The binder covers a largely helical, arginine-rich surface of a transcriptional repressor from the Terrabacteria group.

Target sequence: MQRRNTKQRTLVLDAVRSRNDHPTAEDIYLDVRRQDDKISRATVYRNLRLLEDTHAITCVKAPGGDRFDLRLDAHAHVVCTECGAVIDATLPYDESADDAVATGTGYTVTGHSTIFTGICPNCQRTGNPEQ

Starting minibinder, 79 residues: NEEKKEEIIEMVQELKEYMKALPPYFPGDDVLFPAEEFIEEFENNEDESFDEEDLEDFLENAEFFMSEFEKMMRKIERQ

Folding the sequences together gives this model.
Amino acid sequence: MQRRNTKQRTLVLDAVRSRNDHPTAEDIYLDVRRQDDKISRATVYRNLRLLEDTHAITCVKAPGGDRFDLRLDAHAHVVCTECGAVIDATLPYDESADDAVATGTGYTVTGHSTIFTGICPNCQRTGNPEQ
Amino acid sequence: NEEKKEEIIEMVQELKEYMKALPPYFPGDDVLFPAEEFIEEFENNEDESFDEEDLEDFLENAEFFMSEFEKMMRKIERQ
């Protein structure tokens, strides 16, 4: 019977789905342990990877470590280099980039990911108050 | 279940051997810290009586990390 594993996976999935700020595995662990104080970091990490493997969530490979995303469609992200915050970019997926790379290299291109780096509006205010 | 506990003990020893075999400064090794946490949690409680749910969780984690490190070793060997 795998009812405990189902509960753990549901808690992890719900924690990812309750946020839109692209949490780290540690962020998810801290959220989940408020509801299951016996859960280990290893168990949370395992469930995050299982959810990713089954396409229930996606993983953003960002500077400072992996982030988890409730969105399943390919899209771009922006990372704040000052505070580490990650947001969705409004840039649509550019299939022509895949085609151009395939033509130029001879590879079968299966996709790409785009991460912009910058400084978020909040960090801009703290770094440049009152001009 | 002593059989499950012995199986987990064997996998923990194998995980430690994989971790020794990793090259220094292995990039993208975000699995390493969770694996170290798992090993520490299991070994710190190894002398305790585990209930069945705890043993199943440890076994699933051990199997998961074994699979992850086996994948990493295959990638390293191809280089």

The site runs from Arg41 to Arg49 of the target, with Arg4 and Asn5 alongside. The binder's second helix lies against target Tyr45, while its third spans the site from Arg4 to Arg49. All structures and binding outcomes here are computed predictions, not measurements. Each mutant is built on the reference, the best design so far. Mutated residues are always the binder's, and the partners they touch are the target's.

The first mutant changes phenylalanine 33 to histidine and phenylalanine 64 to methionine. Phe33 grazes Arg41, and Phe64 rests against Tyr45, Arg46 and Arg49. Binding-wise, the mutant is predicted to be severely impaired. His33 has no stable partner, Met64 misses Arg49, and binder Asp30 loses its bonds to Tyr45 and Arg49. A flat ring may cover this patch better than a flexible chain.

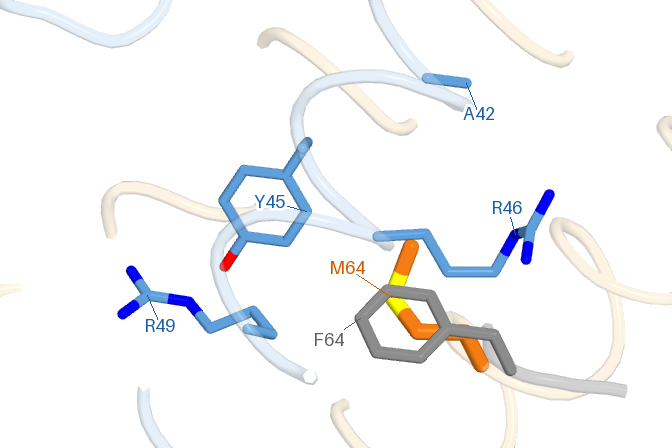
Phenylalanine 64 to methionine near target Tyr45, Arg46 and Arg49, with the old side chain gray, the new one orange and target residues blue. In every panel, a dashed line is a polar contact in that particular model; a bond that most other predictions lack is treated as absent in the text.

Next come glutamate 53 to valine and aspartate 57 to isoleucine. Glu53 forms a salt bridge with Arg4, while Asp57 bridges to Arg46 and hydrogen-bonds to Thr43. Grafting both onto the reference loosens its modelled grip. Both new side chains touch Arg4, and Val53 also meets Met1, but this packing probably cannot repay the lost polar bonds.

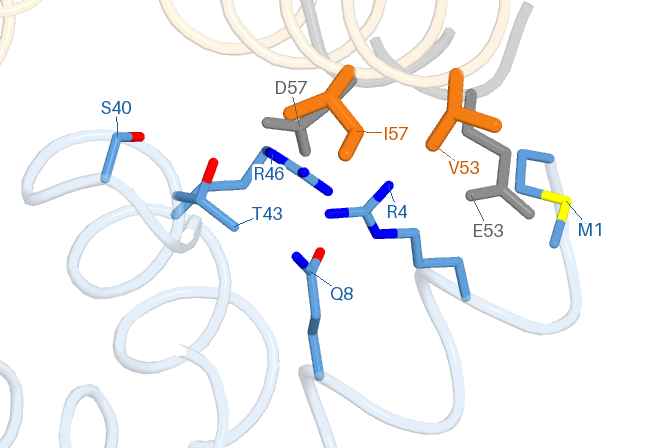
Glutamate 53 to valine and aspartate 57 to isoleucine near target Arg4, Thr43 and Arg46.

Aspartate 30 to glycine is paired with phenylalanine 38 to tyrosine. Asp30 bonds to Tyr45 and Arg49, and Phe38 brushes Ala42. The pair is expected to weaken binding. Tyr38 settles on Ala42 and the Gly30 backbone bonds to Tyr45, but binder Val31 leaves that ring, perhaps because glycine loosens the helix.

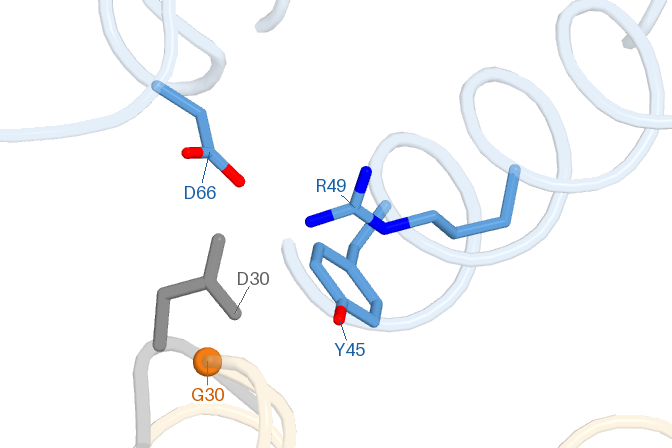
Aspartate 30 to glycine near target Tyr45, Arg49 and Asp66.

Phenylalanine 64 to tyrosine and phenylalanine 65 to isoleucine alter adjacent rings that both touch Tyr45. Basically, they push predicted binding sharply downward. Tyr64 loses Arg49, Ile65 keeps only Ala42, and binder Asp30 loses its bonds. The added hydroxyl, the branched side chain or both may fit poorly.

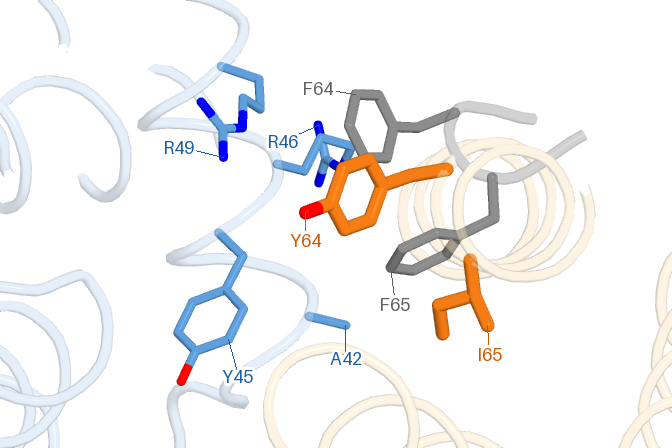
Phenylalanine 64 to tyrosine and phenylalanine 65 to isoleucine near target Ala42, Tyr45, Arg46 and Arg49.

Glutamate 60 to leucine comes with glutamate 63 to lysine. Glu60 bonds to Asn5 and Arg46, whereas Glu63 has no lasting contact. Applied to this binder, the pair is predicted to be beneficial, and the mutant becomes the reference. Leu60 lies against Arg46, Lys63 stays free, and binder Asp30 trades its earlier bonds for one to the backbone of target Asp66. Leucine may suit the arginine's hydrocarbon stem, though the two mutations' effects cannot be separated.

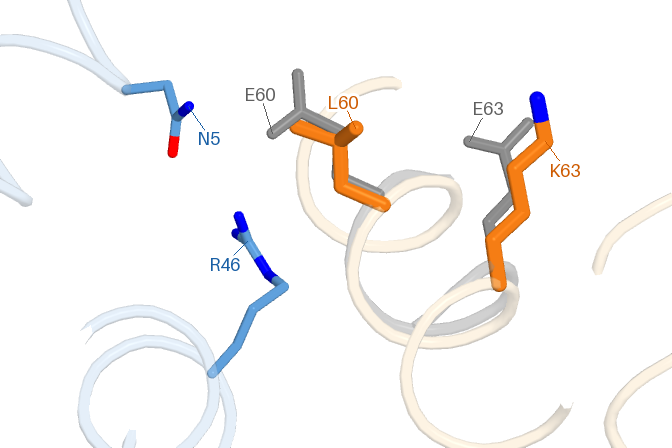
Glutamate 60 to leucine and glutamate 63 to lysine, with target Asn5 and Arg46.

Leucine 60 to alanine and phenylalanine 64 to isoleucine shrink two side chains that meet Arg46. With these on the binder, predicted binding is far down against the reference. No reliable bound structure emerges, so lost packing is only a plausible cause.

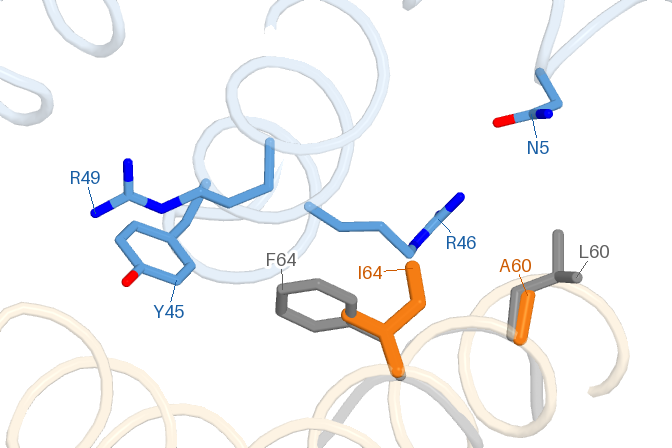
Leucine 60 to alanine and phenylalanine 64 to isoleucine, overlaid on the reference pose near target Tyr45, Arg46 and Arg49.

Aspartate 54 to tryptophan replaces an acid now paired with Arg4, and phenylalanine 64 to valine replaces the ring on Tyr45, Arg46 and Arg49. In binding terms, the mutant is computed to be greatly impaired. Its placement is uncertain, but valine is probably too short to span those three residues.

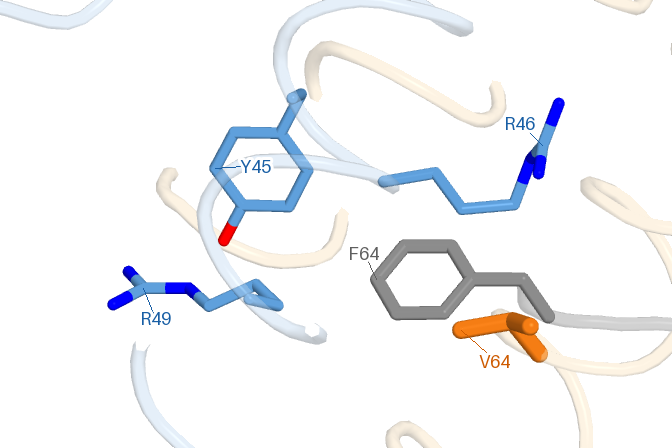
Phenylalanine 64 to valine, overlaid on the reference pose near target Tyr45, Arg46 and Arg49.

Leucine 60 to tyrosine with phenylalanine 64 to isoleucine moves the aromatic ring one helical turn along, between two positions touching Arg46. Adding them to the reference greatly loosens its predicted grip. The contacts cannot be assigned, but a ring at 60 apparently does not substitute for one at 64.

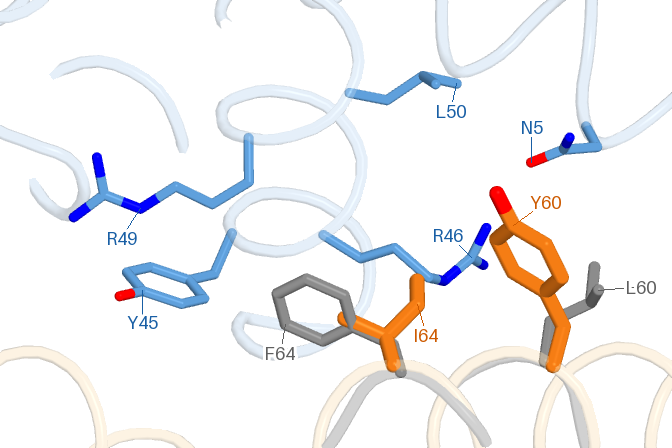
Leucine 60 to tyrosine and phenylalanine 64 to isoleucine, overlaid on the reference pose near target Asn5, Tyr45, Arg46 and Arg49.

Aspartate 57 to tyrosine, at the partner of Thr43 and Arg46, joins phenylalanine 64 to isoleucine beside Tyr45. This is expected to weaken binding severely. There is no trustworthy pose to inspect, though target Arg46 would presumably lose both a countercharge and a covering ring.

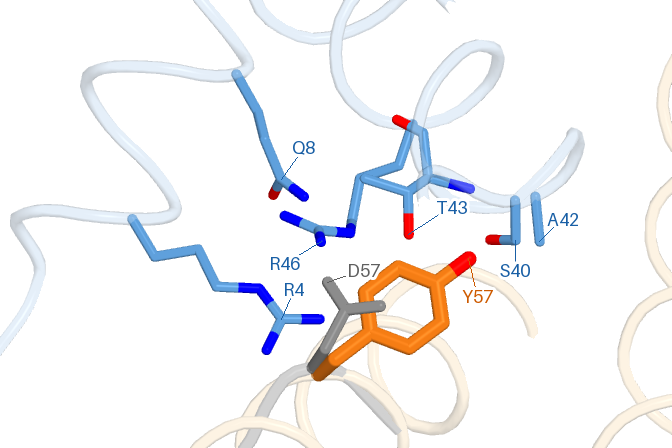
Aspartate 57 to tyrosine, overlaid on the reference pose near target Arg4, Thr43 and Arg46.

In the second helix, aspartate 30 to glutamate accompanies phenylalanine 38 to alanine. Asp30 sits against Gly65 and Asp66, and Phe38 skims Ala42. In essence, the pair pushes modelled binding downward. Glu30 gains a salt bridge to Arg49, but binder Asp57 abandons Thr43 and Arg46 for Arg4, and binder Phe65 leaves Tyr45. A shift in the third helix may outweigh the new bridge.

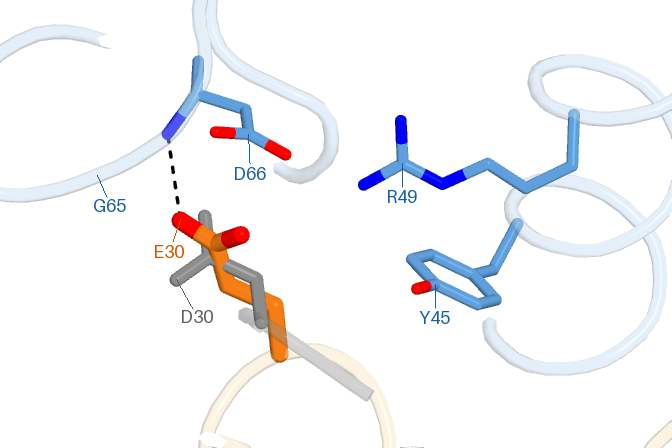
Aspartate 30 to glutamate near target Arg49, Gly65 and Asp66.

Phenylalanine 38 to arginine and asparagine 61 to serine both sit by Ala42, and Asn61 also hydrogen-bonds to Thr43 and Arg46. In this binder, they are predicted to be highly detrimental. The complex is too uncertain to read. Serine may be too short for those bonds, and arginine may be repelled by the positive surface.

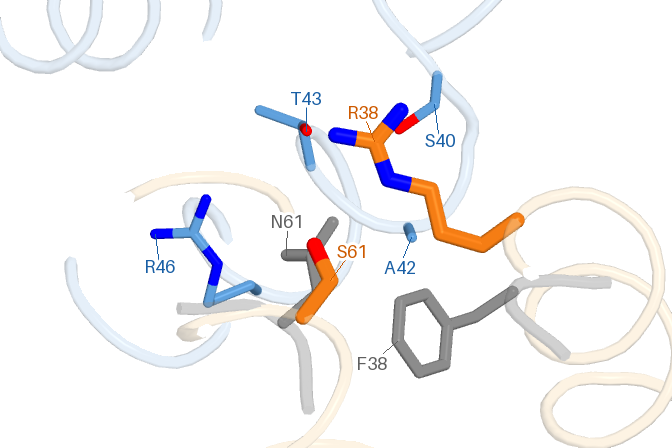
Phenylalanine 38 to arginine and asparagine 61 to serine near target Ala42, Thr43 and Arg46.

Glutamate 37 to leucine changes the salt-bridge partner of Arg41, and phenylalanine 64 to leucine changes the ring beside Tyr45. With both in place, computed binding is far below the reference. No dependable pose results, and hydrophobicity alone may not suffice at either position.

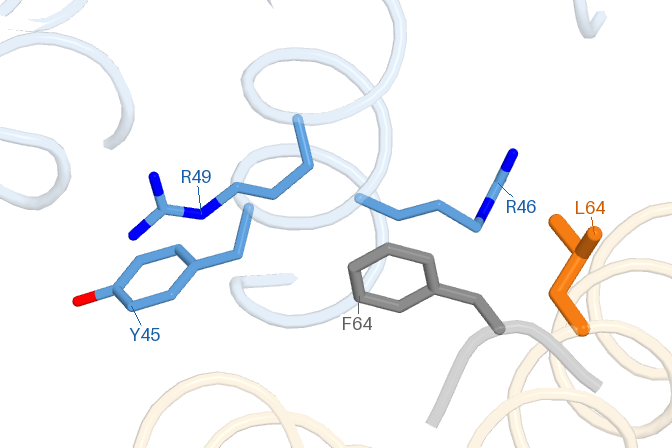
Phenylalanine 64 to leucine near target Tyr45, Arg46 and Arg49.

Glutamate 53 to tyrosine is combined with phenylalanine 65 to methionine. Glu53 pairs with Arg4, and Phe65 covers Ala42 and Tyr45. Binding-wise, the prediction is a badly impaired mutant. Tyr53 hardly reaches Arg4, Met65 retains only Ala42, and binder Val31 slips off Tyr45. Thinner contact in both regions probably contributes.

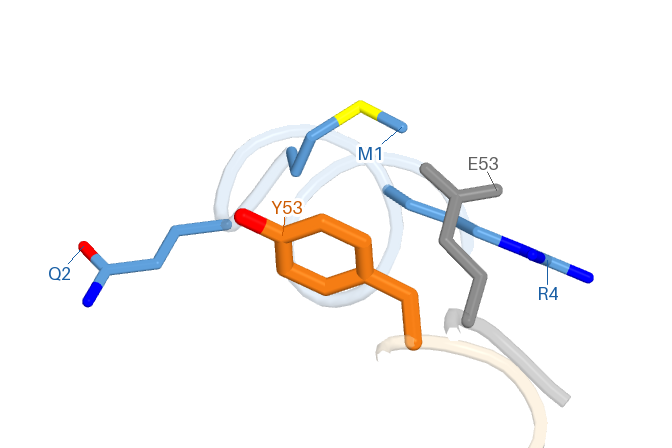
Glutamate 53 to tyrosine near target Met1, Gln2 and Arg4.

Aspartate 54 to glycine and aspartate 57 to asparagine neutralize the acids paired with Arg4 and Arg46, respectively. Grafting them onto the reference loosens its predicted grip drastically. Gly54 makes no lasting contact, while Asn57 hydrogen-bonds to Thr43 and Arg46. Charge itself therefore seems to matter, although glycine may also destabilize the helix.

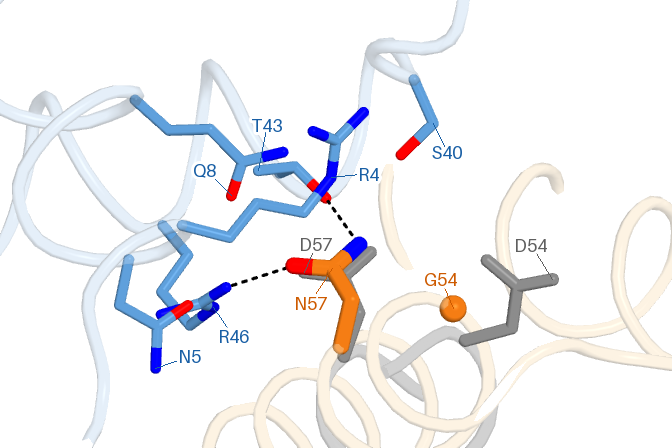
Aspartate 54 to glycine and aspartate 57 to asparagine near target Arg4, Thr43 and Arg46.

Aspartate 30 to tyrosine, beside Gly65 and Asp66, goes with leucine 60 to serine, on Arg46. Together they are expected to weaken binding greatly. Ser60 still touches Arg46, but Tyr30 finds no partner, binder Val31 loses Tyr45, and binder Asp57 turns from Thr43 and Arg46 to Arg4. Both helices seem to sit less well.

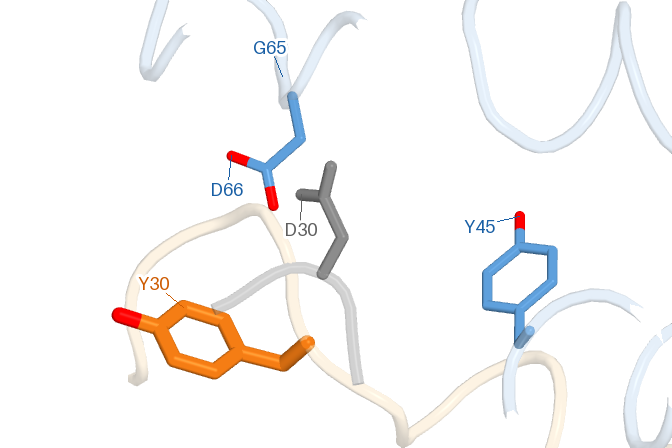
Aspartate 30 to tyrosine near target Tyr45, Gly65 and Asp66.

Valine 31 to alanine and leucine 60 to phenylalanine alter residues resting on Tyr45 and Arg46, respectively. Basically, they push computed binding downward. Ala31 only grazes Tyr45, Phe60 adds contact with Asn5, and binder Glu53 loses its bridge to Arg4. The bulkier ring may nudge the binder out of position.

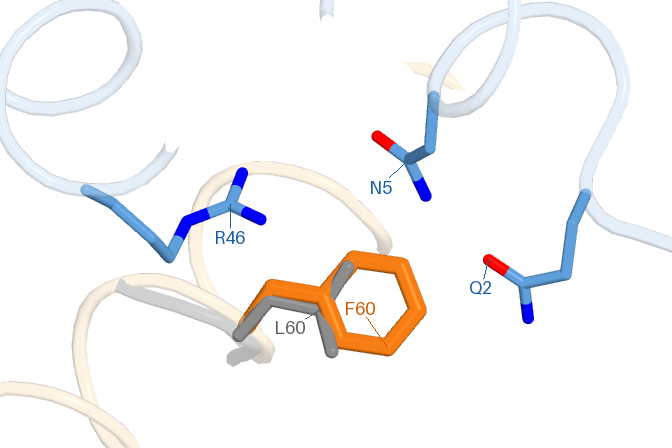
Leucine 60 to phenylalanine near target Gln2, Asn5 and Arg46.

Proline 34 to isoleucine comes with glutamate 53 to aspartate. Pro34 touches Tyr45, and Glu53 pairs with Arg4. Applied to this binder, the mutations are predicted to be beneficial, and both enter the reference. Ile34 spans Arg41, Ala42 and Tyr45, while Asp53 stays against Arg4 with a backbone hydrogen bond in place of the salt bridge. Binder Asp30 loses its bond to Asp66, and binder Phe65 leaves Tyr45. Isoleucine's broader packing could explain the gain, but neither mutation is tested alone.

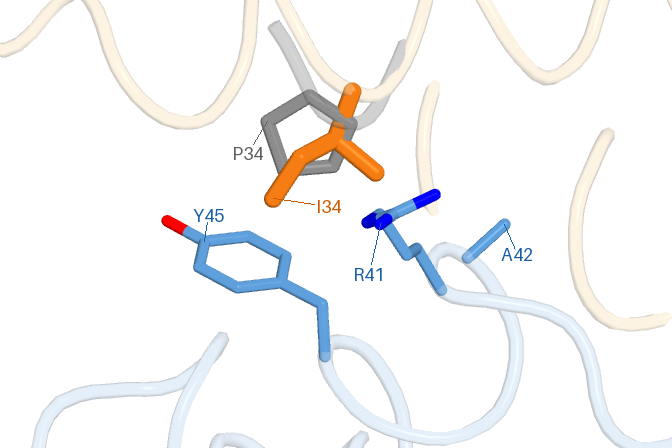
Proline 34 to isoleucine near target Arg41, Ala42 and Tyr45.

Valine 31 to alanine, on Tyr45, is now paired with serine 67 to lysine, at a position with no stable contact. With these on the binder, predicted binding is about flat, and the reference stands. Ala31 still meets Tyr45 and Lys67 stays free. This tolerance hints that Phe60 caused the earlier loss, though the background differs.

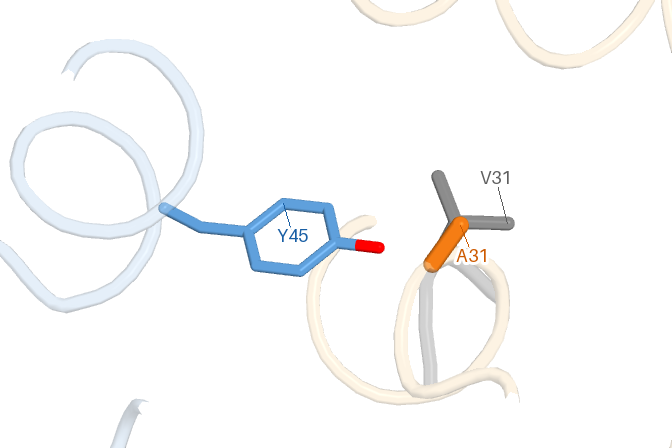
Valine 31 to alanine beside target Tyr45.

Valine 31 to isoleucine accompanies glutamate 41 to tyrosine. Val31 rests on Tyr45, and binder Glu41 brushes Ser40. Binding-wise, the mutant is predicted to be essentially unchanged, and it is not kept. Ile31 holds the same contact and Tyr41 has no steady one, so the extra bulk apparently adds little.

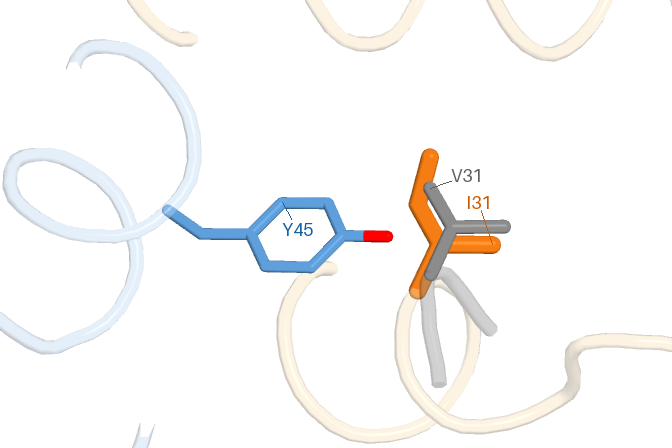
Valine 31 to isoleucine beside target Tyr45.

The best design carries proline 34 to isoleucine, glutamate 53 to aspartate, glutamate 60 to leucine and glutamate 63 to lysine. It is predicted to bind better than the start, with a confidently modelled interface.

Final sequence: NEEKKEEIIEMVQELKEYMKALPPYFPGDDVLFIAEEFIEEFENNEDESFDEDDLEDFLLNAKFFMSEFEKMMRKIERQ

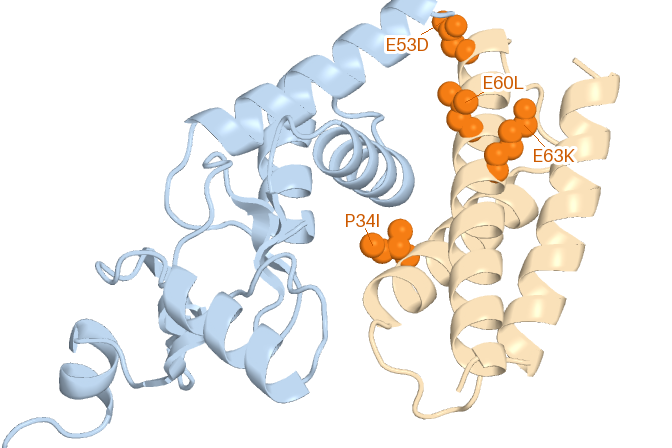
The final complex, with the target pale blue, the binder pale orange and side chains that differ from the start as orange spheres.

Against this target, the predictions favor a hydrophobic center flanked by acids. The center has binder Phe64 across Tyr45, Arg46 and Arg49, Phe38 and Phe65 on Ala42, and medium aliphatic side chains at 34 and 60, lying against Arg41 and Arg46. Around it, binder Glu37, Asp54 and Asp57 pair with Arg41, Arg4 and Arg46, and binder Asn61 hydrogen-bonds to Thr43 and Arg46. Binder position 53 accepts either acid, and 31 tolerates alanine, valine or isoleucine.

Because mutations come in pairs, advice on single positions is inferred. The most consistent warning is against replacing binder Phe64, since every mutant lacking it is predicted to bind far worse. The predictions also disfavor removing the binder's acids at 37, 53, 54 and 57, shortening Asn61, substituting Asp30, Phe38 or Phe65, and exchanging Leu60 for a tiny or aromatic side chain.